Side-chain changes in an antibody Fv modelled against a helix-turn-helix regulator

The target was a helix-turn-helix transcriptional regulator from Bacilli: MAKICPRGFQPEDLEKPTPLLHLLYTQNILQGRWKLLILDFLAKGPQRFSQLQRHLGNLSQGSLTKQLKEMEADGLLQKEIYPQVPPRVDYQLTHKGRDLLPILELMVAYGQAHMPAVEDRENNQRP

The starting design was an antibody Fv: VH: QVQLKQSGPGLVQPGGSLSITCTVSGFSLDDYFMHWVRQSPGKGLEWLGVILVSGGAIYNTPFTSRLSINKDNSKSQVFFKMNSLQSNDTAIYYCARFPSLYVDSSAYWGQGTLVTVSA VL: DIQMTQSPVILSVSPGERVSFSCRASQSVFNLFHWYQQRTNGSPRLLIKYATTLESGIPSRFSGSGSGTDFTLSINSVESEDIADYYCQQSVGYTSTFGAGTKLELK

In silico complex, binder last:
């Protein structure tokens, strides 16, 4: 898989996988601003392109298409096409994609533990 | 209604093999991991392993050489096989679904399967 | 492995009393932590999920608190049906470990 050969690795490193190689694989399939958010939304069930686009703050069609194509190539999601007029296309997680959900759960838990508390500023700042 | 039903109790000779089938209903093995836990007076609740949605499995380290977990999603069944049992493997064996943030966050356990390894 | 240490081993209380169960993890488990009840001859029953969330169908006299390494299960007024063993569970990542349990008994 071309995406998991980071700069600085020698061909023989790929024959003797280390924890670093496994970490870099996972980093590469989750890289960027959008893929974790797409996984989070698809964990709730199949979604249409427009639903994903709206959920991601109306991310451009070109940008979302790129993210979805990369994730599909990495085996994390797939399209389901329903034969109707007009055709319905849903995106959904593959089994490989669903296997990532405990990682997302731990990321949420880390955020809950470390994100600064939102101060209650309504008594001091609201009209 | 979510249910996990396990195959019945077993008597195993030392060195023998154990097979338990967990049949699930009310949810899909396409959406949930399935865990195996055993309970004995000496070690309490001991986590044995998990089968992922993809069918890959992760085992607790002491069991990696003798434990195999498989499933058939179309039959809603998870299969537990353990080899080389000894007397200290006498326990109640459970299949279980643990809480999950992204799907139904409830937990469900099978009724348990008492496994006795005769001395 | 993450070790889960429950204390005490046995709690003896009178009906109507408040009781607390303690569980400590050997390293942070965040809120990926759950409490179970197990009655004689029964399977474990989820009481509290994610440290503090009461499971549907569990009486409101049960509550959970804590995060990180120190967790508490409380029953604010013990009833006879609460006689059981109580277990904590951590579920960080793909694996899990359980505490050794605390037995609740009535005086």

The site was helical, comprising target D40, A43 and much of the stretch from H95 to H114. All structures and binding outcomes here were computed, and none was measured. Numbering runs sequentially along each chain, and antibody residues are marked heavy or light. Each mutant was compared with the baseline, the best design up to that point.

1. The first mutant combined heavy D31N, light F30Y and light S91R. Heavy D31 had formed a salt bridge with target R98, light F30 had rested on target L106, A109, Y110 and A113, and light S91 had no steady contact. Predicted binding was stronger than for the starting design, and the mutant became the baseline. Heavy N31 hydrogen-bonded to target R98, light Y30 kept the old packing, and light R91 formed a salt bridge with target E105. The new charge pair plausibly helped, although no swap was tested alone.

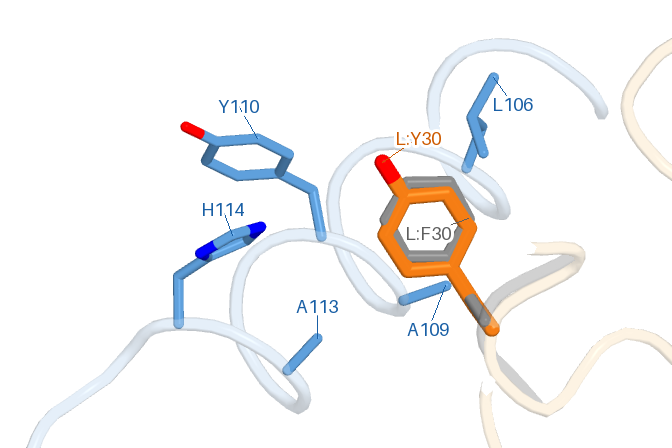
Light F30Y is shown beside target L106, A109, Y110, A113 and H114, with the old side chain gray, the new one orange and target residues blue. Only one of the repeated predictions is pictured each time, with dashes for its possible hydrogen bonds; the text follows the consensus of the predictions, so the two can differ.

2. Heavy S54I, S100G and Y102L came next. Heavy S54 had touched target H95 and hydrogen-bonded to D99, and heavy S100 had grazed target E105. Heavy Y102 had hydrogen-bonded to target D40 and packed on D40, A43, L101 and L104. The set amounted to a predicted downgrade and was dropped. Heavy I54 reached target K96 but kept only its backbone bond to D99, while heavy L102 lost target D40 and A43. Removing hydroxyls that served acidic partners may explain the loss.

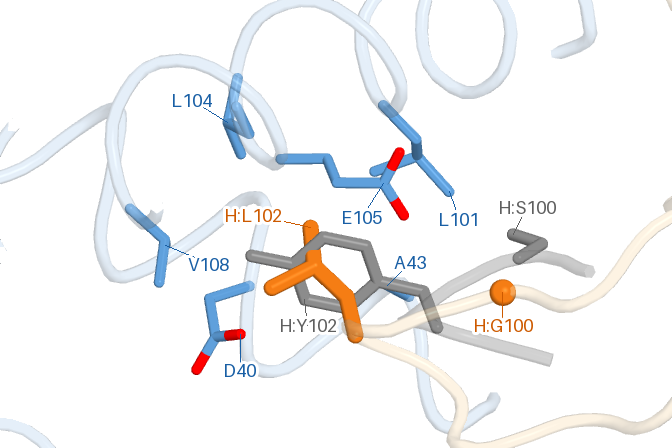
Heavy Y102L and S100G are shown with target D40, A43, L101, L104, E105 and V108.

3. Light Y30N replaced the CDR-L1 ring lying across target L106, A109, Y110 and A113. With this swap, binding was expected to be poorer, so tyrosine stayed. Asparagine reached only target A109, and light V92 and Y94 also lost packing. A short polar side chain probably covered too little of this largely nonpolar face.

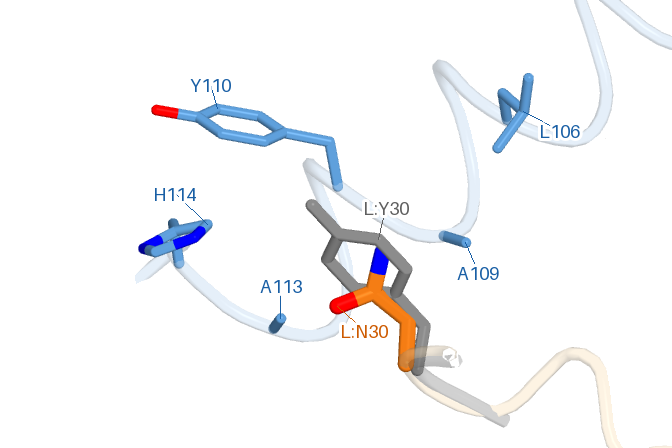
Light Y30N is shown against target L106, A109, Y110, A113 and H114.

4. This mutant carried heavy N31V and L52Q with light V92R and Y94I. The old residues had contacted target R98, D99 and L106, respectively, while light Y94 had bonded to the target D99 backbone and packed on P102 and I103. The mutant was predicted to be much the weaker binder and was discarded. Heavy Q52 still met target D99, but the other replacements only brushed their partners. Lost CDR-L3 packing was a likely contributor, though the blame could not be divided.

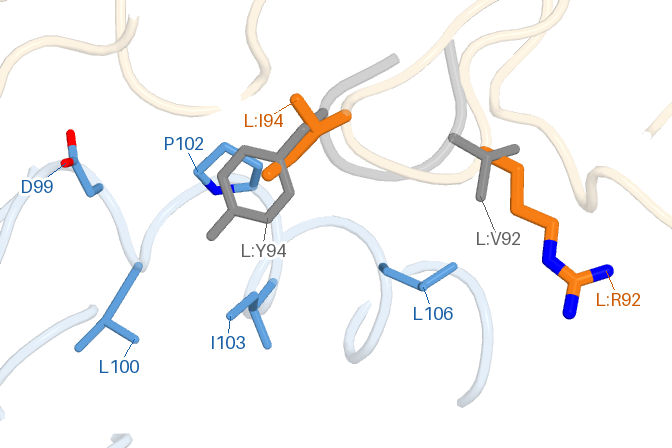
Light Y94I and V92R are shown with target D99, L100, P102, I103 and L106.

5. Heavy D30V, F33Y, V53F and S100N were made together. In that order, the old residues had bonded to target H95, packed on D99 and P102, contacted H95, R98 and D99, and grazed E105. Predicted binding fell far below the baseline, which was retained. The complex could not be modelled with confidence, so contacts offered no explanation.

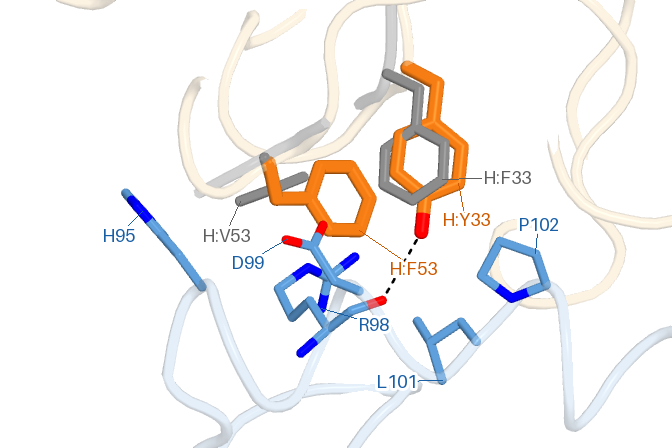
Heavy V53F and F33Y are shown with target H95, R98, D99, L101 and P102.

6. Heavy S105N accompanied light R91S, Y94L and T95S. Light R91 had paired with target E105 and light Y94 had contacted target D99, P102 and I103; the other positions had no steady partner. The combination was a large predicted downgrade and was set aside. The salt bridge vanished and light L94 touched only target P102, suggesting that CDR-L3 had lost both polar anchoring and packing.

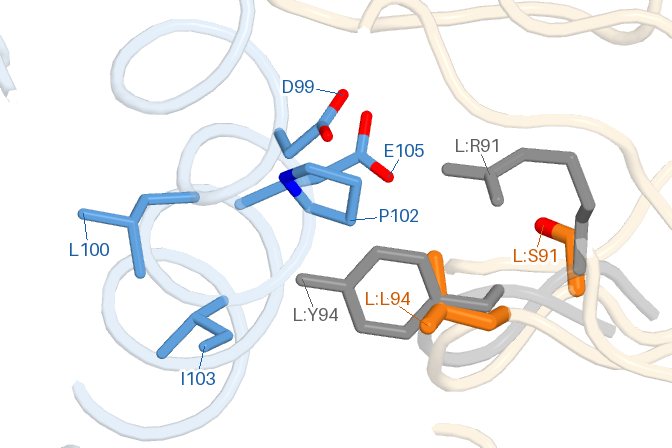
Light Y94L and R91S are shown with target D99, L100, P102, I103 and E105.

7. Light Y30W enlarged the ring on target L106, A109, Y110 and A113. Binding was expected to be poorer as a result, and the baseline stood. Tryptophan touched the same residues, so the contacts did not explain the decline; the bulkier ring may simply have fitted less well.

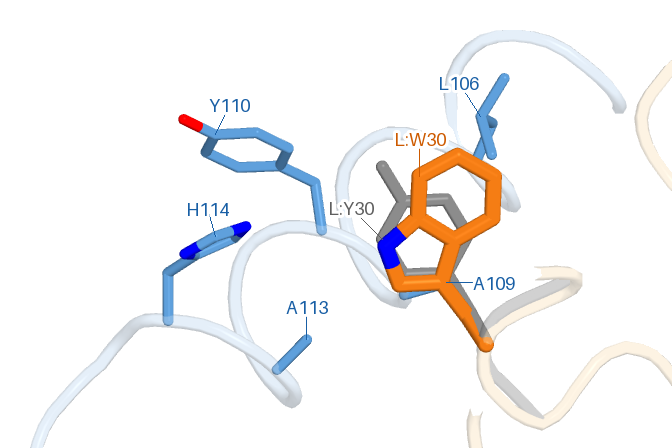
Light Y30W is shown against target L106, A109, Y110, A113 and H114.

8. Light Y94L alone replaced the tyrosine that had bonded to the target D99 backbone and packed on P102 and I103. This mutant was the weaker predicted binder and was not kept. Leucine retained only target P102, presumably lacking both the reach and the hydroxyl of tyrosine. The decline was smaller than in mutant 6, implying that other swaps there had added to it.

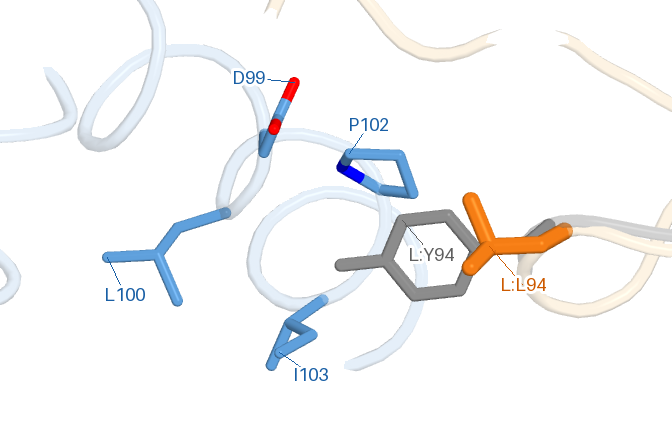
Light Y94L is shown with target D99, L100, P102 and I103.

9. Heavy S100F was combined with light R91S and V92I. Heavy S100 had grazed target E105, light R91 had formed a salt bridge with it, and light V92 had packed on target L106. Predicted binding was about level with the baseline, which remained. Heavy F100 packed on target L101, P102 and E105, light I92 kept target L106, and the salt bridge was lost. A gain and a loss may have cancelled.

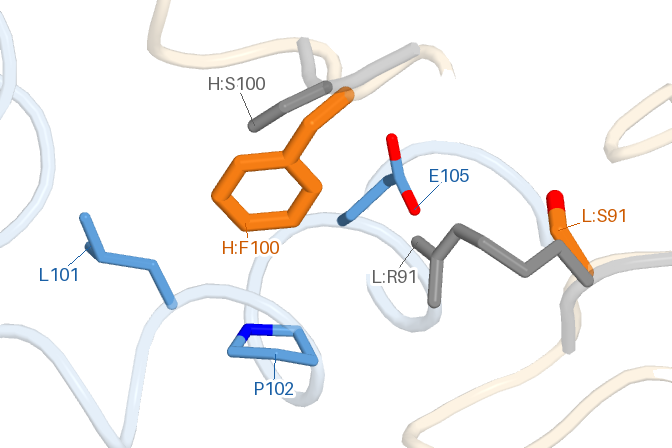
Heavy S100F and light R91S are shown with target L101, P102 and E105.

10. Heavy S100F was then made alone, at the CDR-H3 serine that had scarcely reached target E105. It was a predicted upgrade and entered the baseline. The ring again packed on target L101, P102 and E105, probably burying surface that serine had left uncovered. Comparison with mutant 9 suggested that the light swaps there had offset this gain, most plausibly by removing the salt bridge.

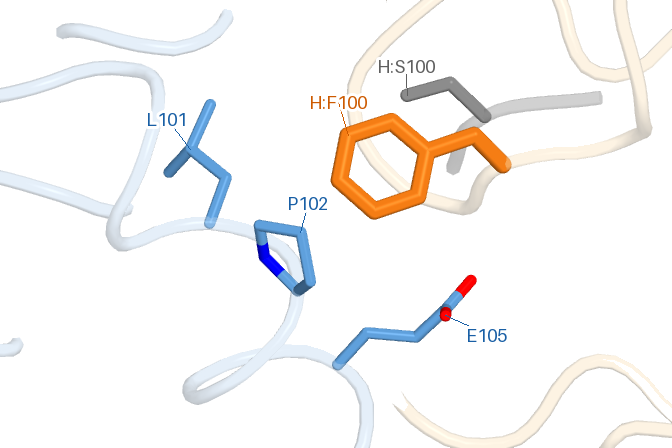
Heavy S100F is shown with target L101, P102 and E105.

11. Light E55Q removed a charge from a CDR-L2 position with no steady target contact. Binding was expected to be comparable, and the swap was not adopted. Glutamine found no partner either, consistent with a position outside the interface.

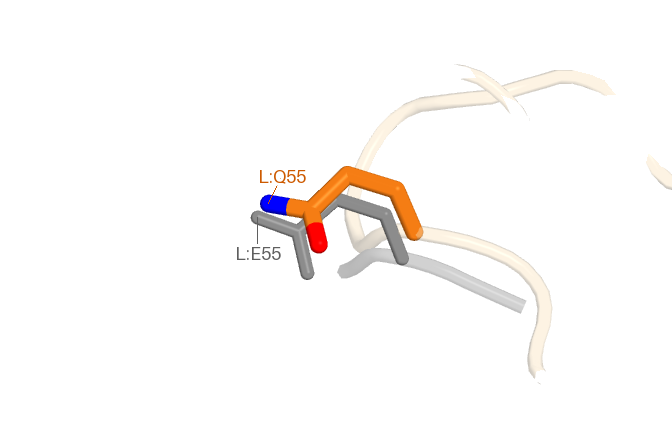
Light E55Q is shown, with no target residue near enough to draw.

12. Heavy V53I was joined by light T53W and G93W. Heavy V53 had packed on target H95 and R98 and made a backbone bond to D99; light T53 had no steady contact, and light G93 had skimmed target P102. The mutant was predicted to be a far weaker binder and was discarded. Heavy I53 kept its contacts, light W53 made none, and light W93 gained target I103. These contacts did not explain the loss, although replacing glycine may have strained CDR-L3.

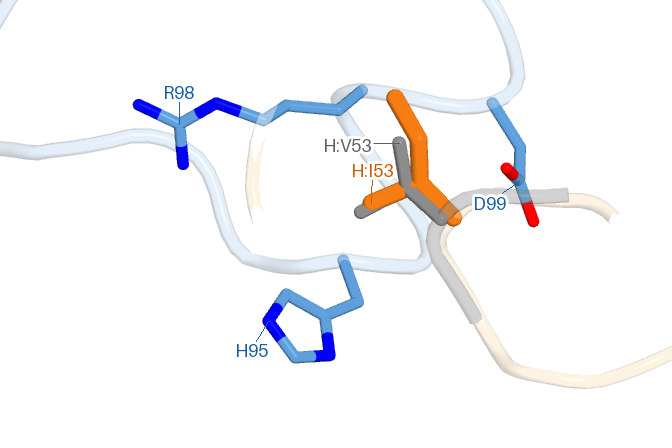
Heavy V53I is shown with target H95, R98 and D99.

13. Heavy N31I, G56K, V103S and S105G were introduced together. Only heavy N31 had held a steady contact, its hydrogen bond to target R98. Predicted binding exceeded that of the baseline, and all these swaps were carried forward. Heavy I31 packed on target R98, perhaps along its aliphatic stem, while the others remained without steady contacts. Indirect effects on loop shape were possible, and no single swap could be credited.

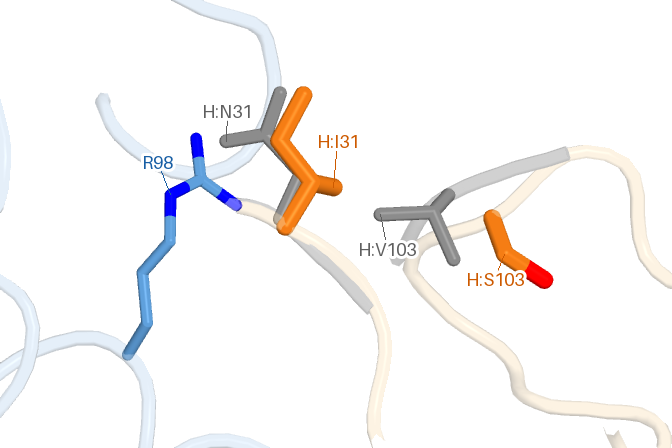
Heavy N31I and V103S are shown with target R98.

14. This mutant carried heavy D30L, L101Y and Y102I. Heavy D30 had bonded to target H95, and heavy L101 had packed on target E105 and V108, with a backbone bond to E105. Heavy Y102 had contacted target D40, A43, L101 and L104. The set was a predicted downgrade and was dropped. Heavy L30 merely packed on target H95, heavy Y101 exchanged target V108 for L104, and heavy I102 kept only target A43. As in mutant 2, losing this tyrosine and its bond to target D40 was a plausible cause.

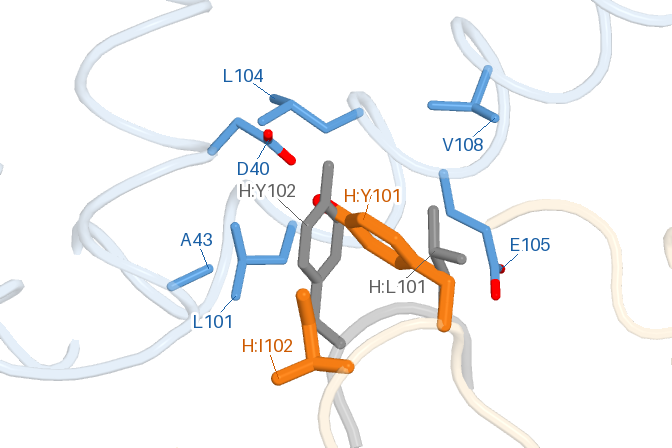
Heavy Y102I and L101Y are shown with target D40, A43, L101, L104, E105 and V108.

15. Light N31T replaced the asparagine hydrogen-bonded to target Q112. Binding was expected to be comparable, and the baseline was unchanged. Threonine hardly reached target Q112, suggesting that the bond contributed little.

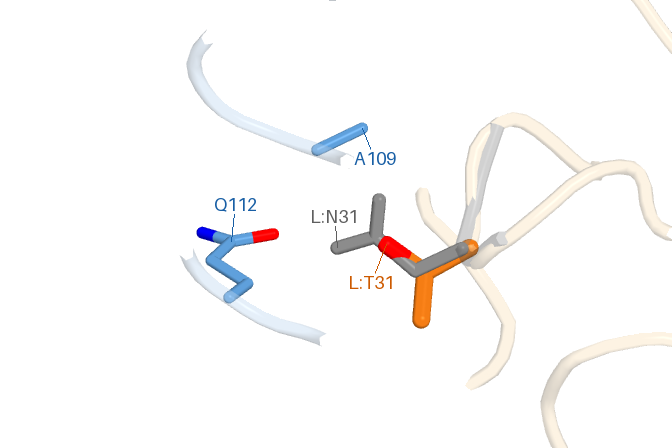
Light N31T is shown with target A109 and Q112.

The best design overall was mutant 13, which had a confidently modelled interface and was predicted to bind far better than the start. It differed from the start by heavy D31I, G56K, S100F, V103S and S105G, and light F30Y and S91R.

Its sequence was: VH: QVQLKQSGPGLVQPGGSLSITCTVSGFSLDIYFMHWVRQSPGKGLEWLGVILVSGKAIYNTPFTSRLSINKDNSKSQVFFKMNSLQSNDTAIYYCARFPFLYSDGSAYWGQGTLVTVSA VL: DIQMTQSPVILSVSPGERVSFSCRASQSVYNLFHWYQQRTNGSPRLLIKYATTLESGIPSRFSGSGSGTDFTLSINSVESEDIADYYCQQRVGYTSTFGAGTKLELK

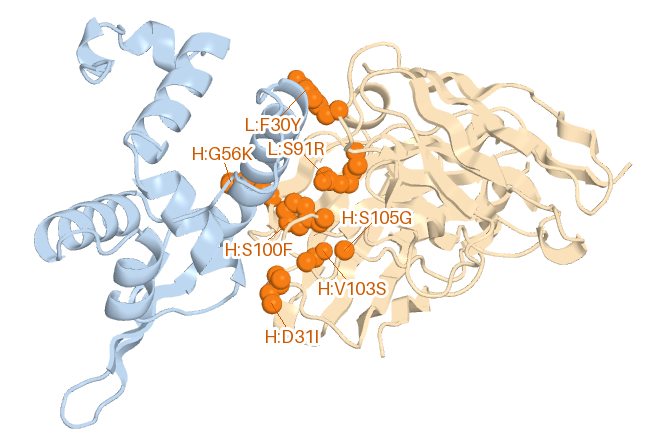
The final complex is shown with the target pale blue, the binder pale orange and the side chains that differ from the start as orange spheres.

The predictions favored aromatic side chains along the target's helical surface. Single swaps gave the clearest support: phenylalanine at heavy 100 over target L101 and P102, tyrosine at light 94 spanning target D99 to I103, and tyrosine at light 30, in preference to asparagine or tryptophan, on target L106 to A113. Combined swaps pointed less firmly to arginine at light 91 opposite target E105 and tyrosine at heavy 102 reaching target D40. Heavy 53 and 54 supplied hydrogen bonds to target D99, while light 31 and 55 tolerated the conservative swaps tried. The predictions argued against trading the interface tyrosines for smaller side chains and, more tentatively, against arginine at light 92 or tryptophan at light 93.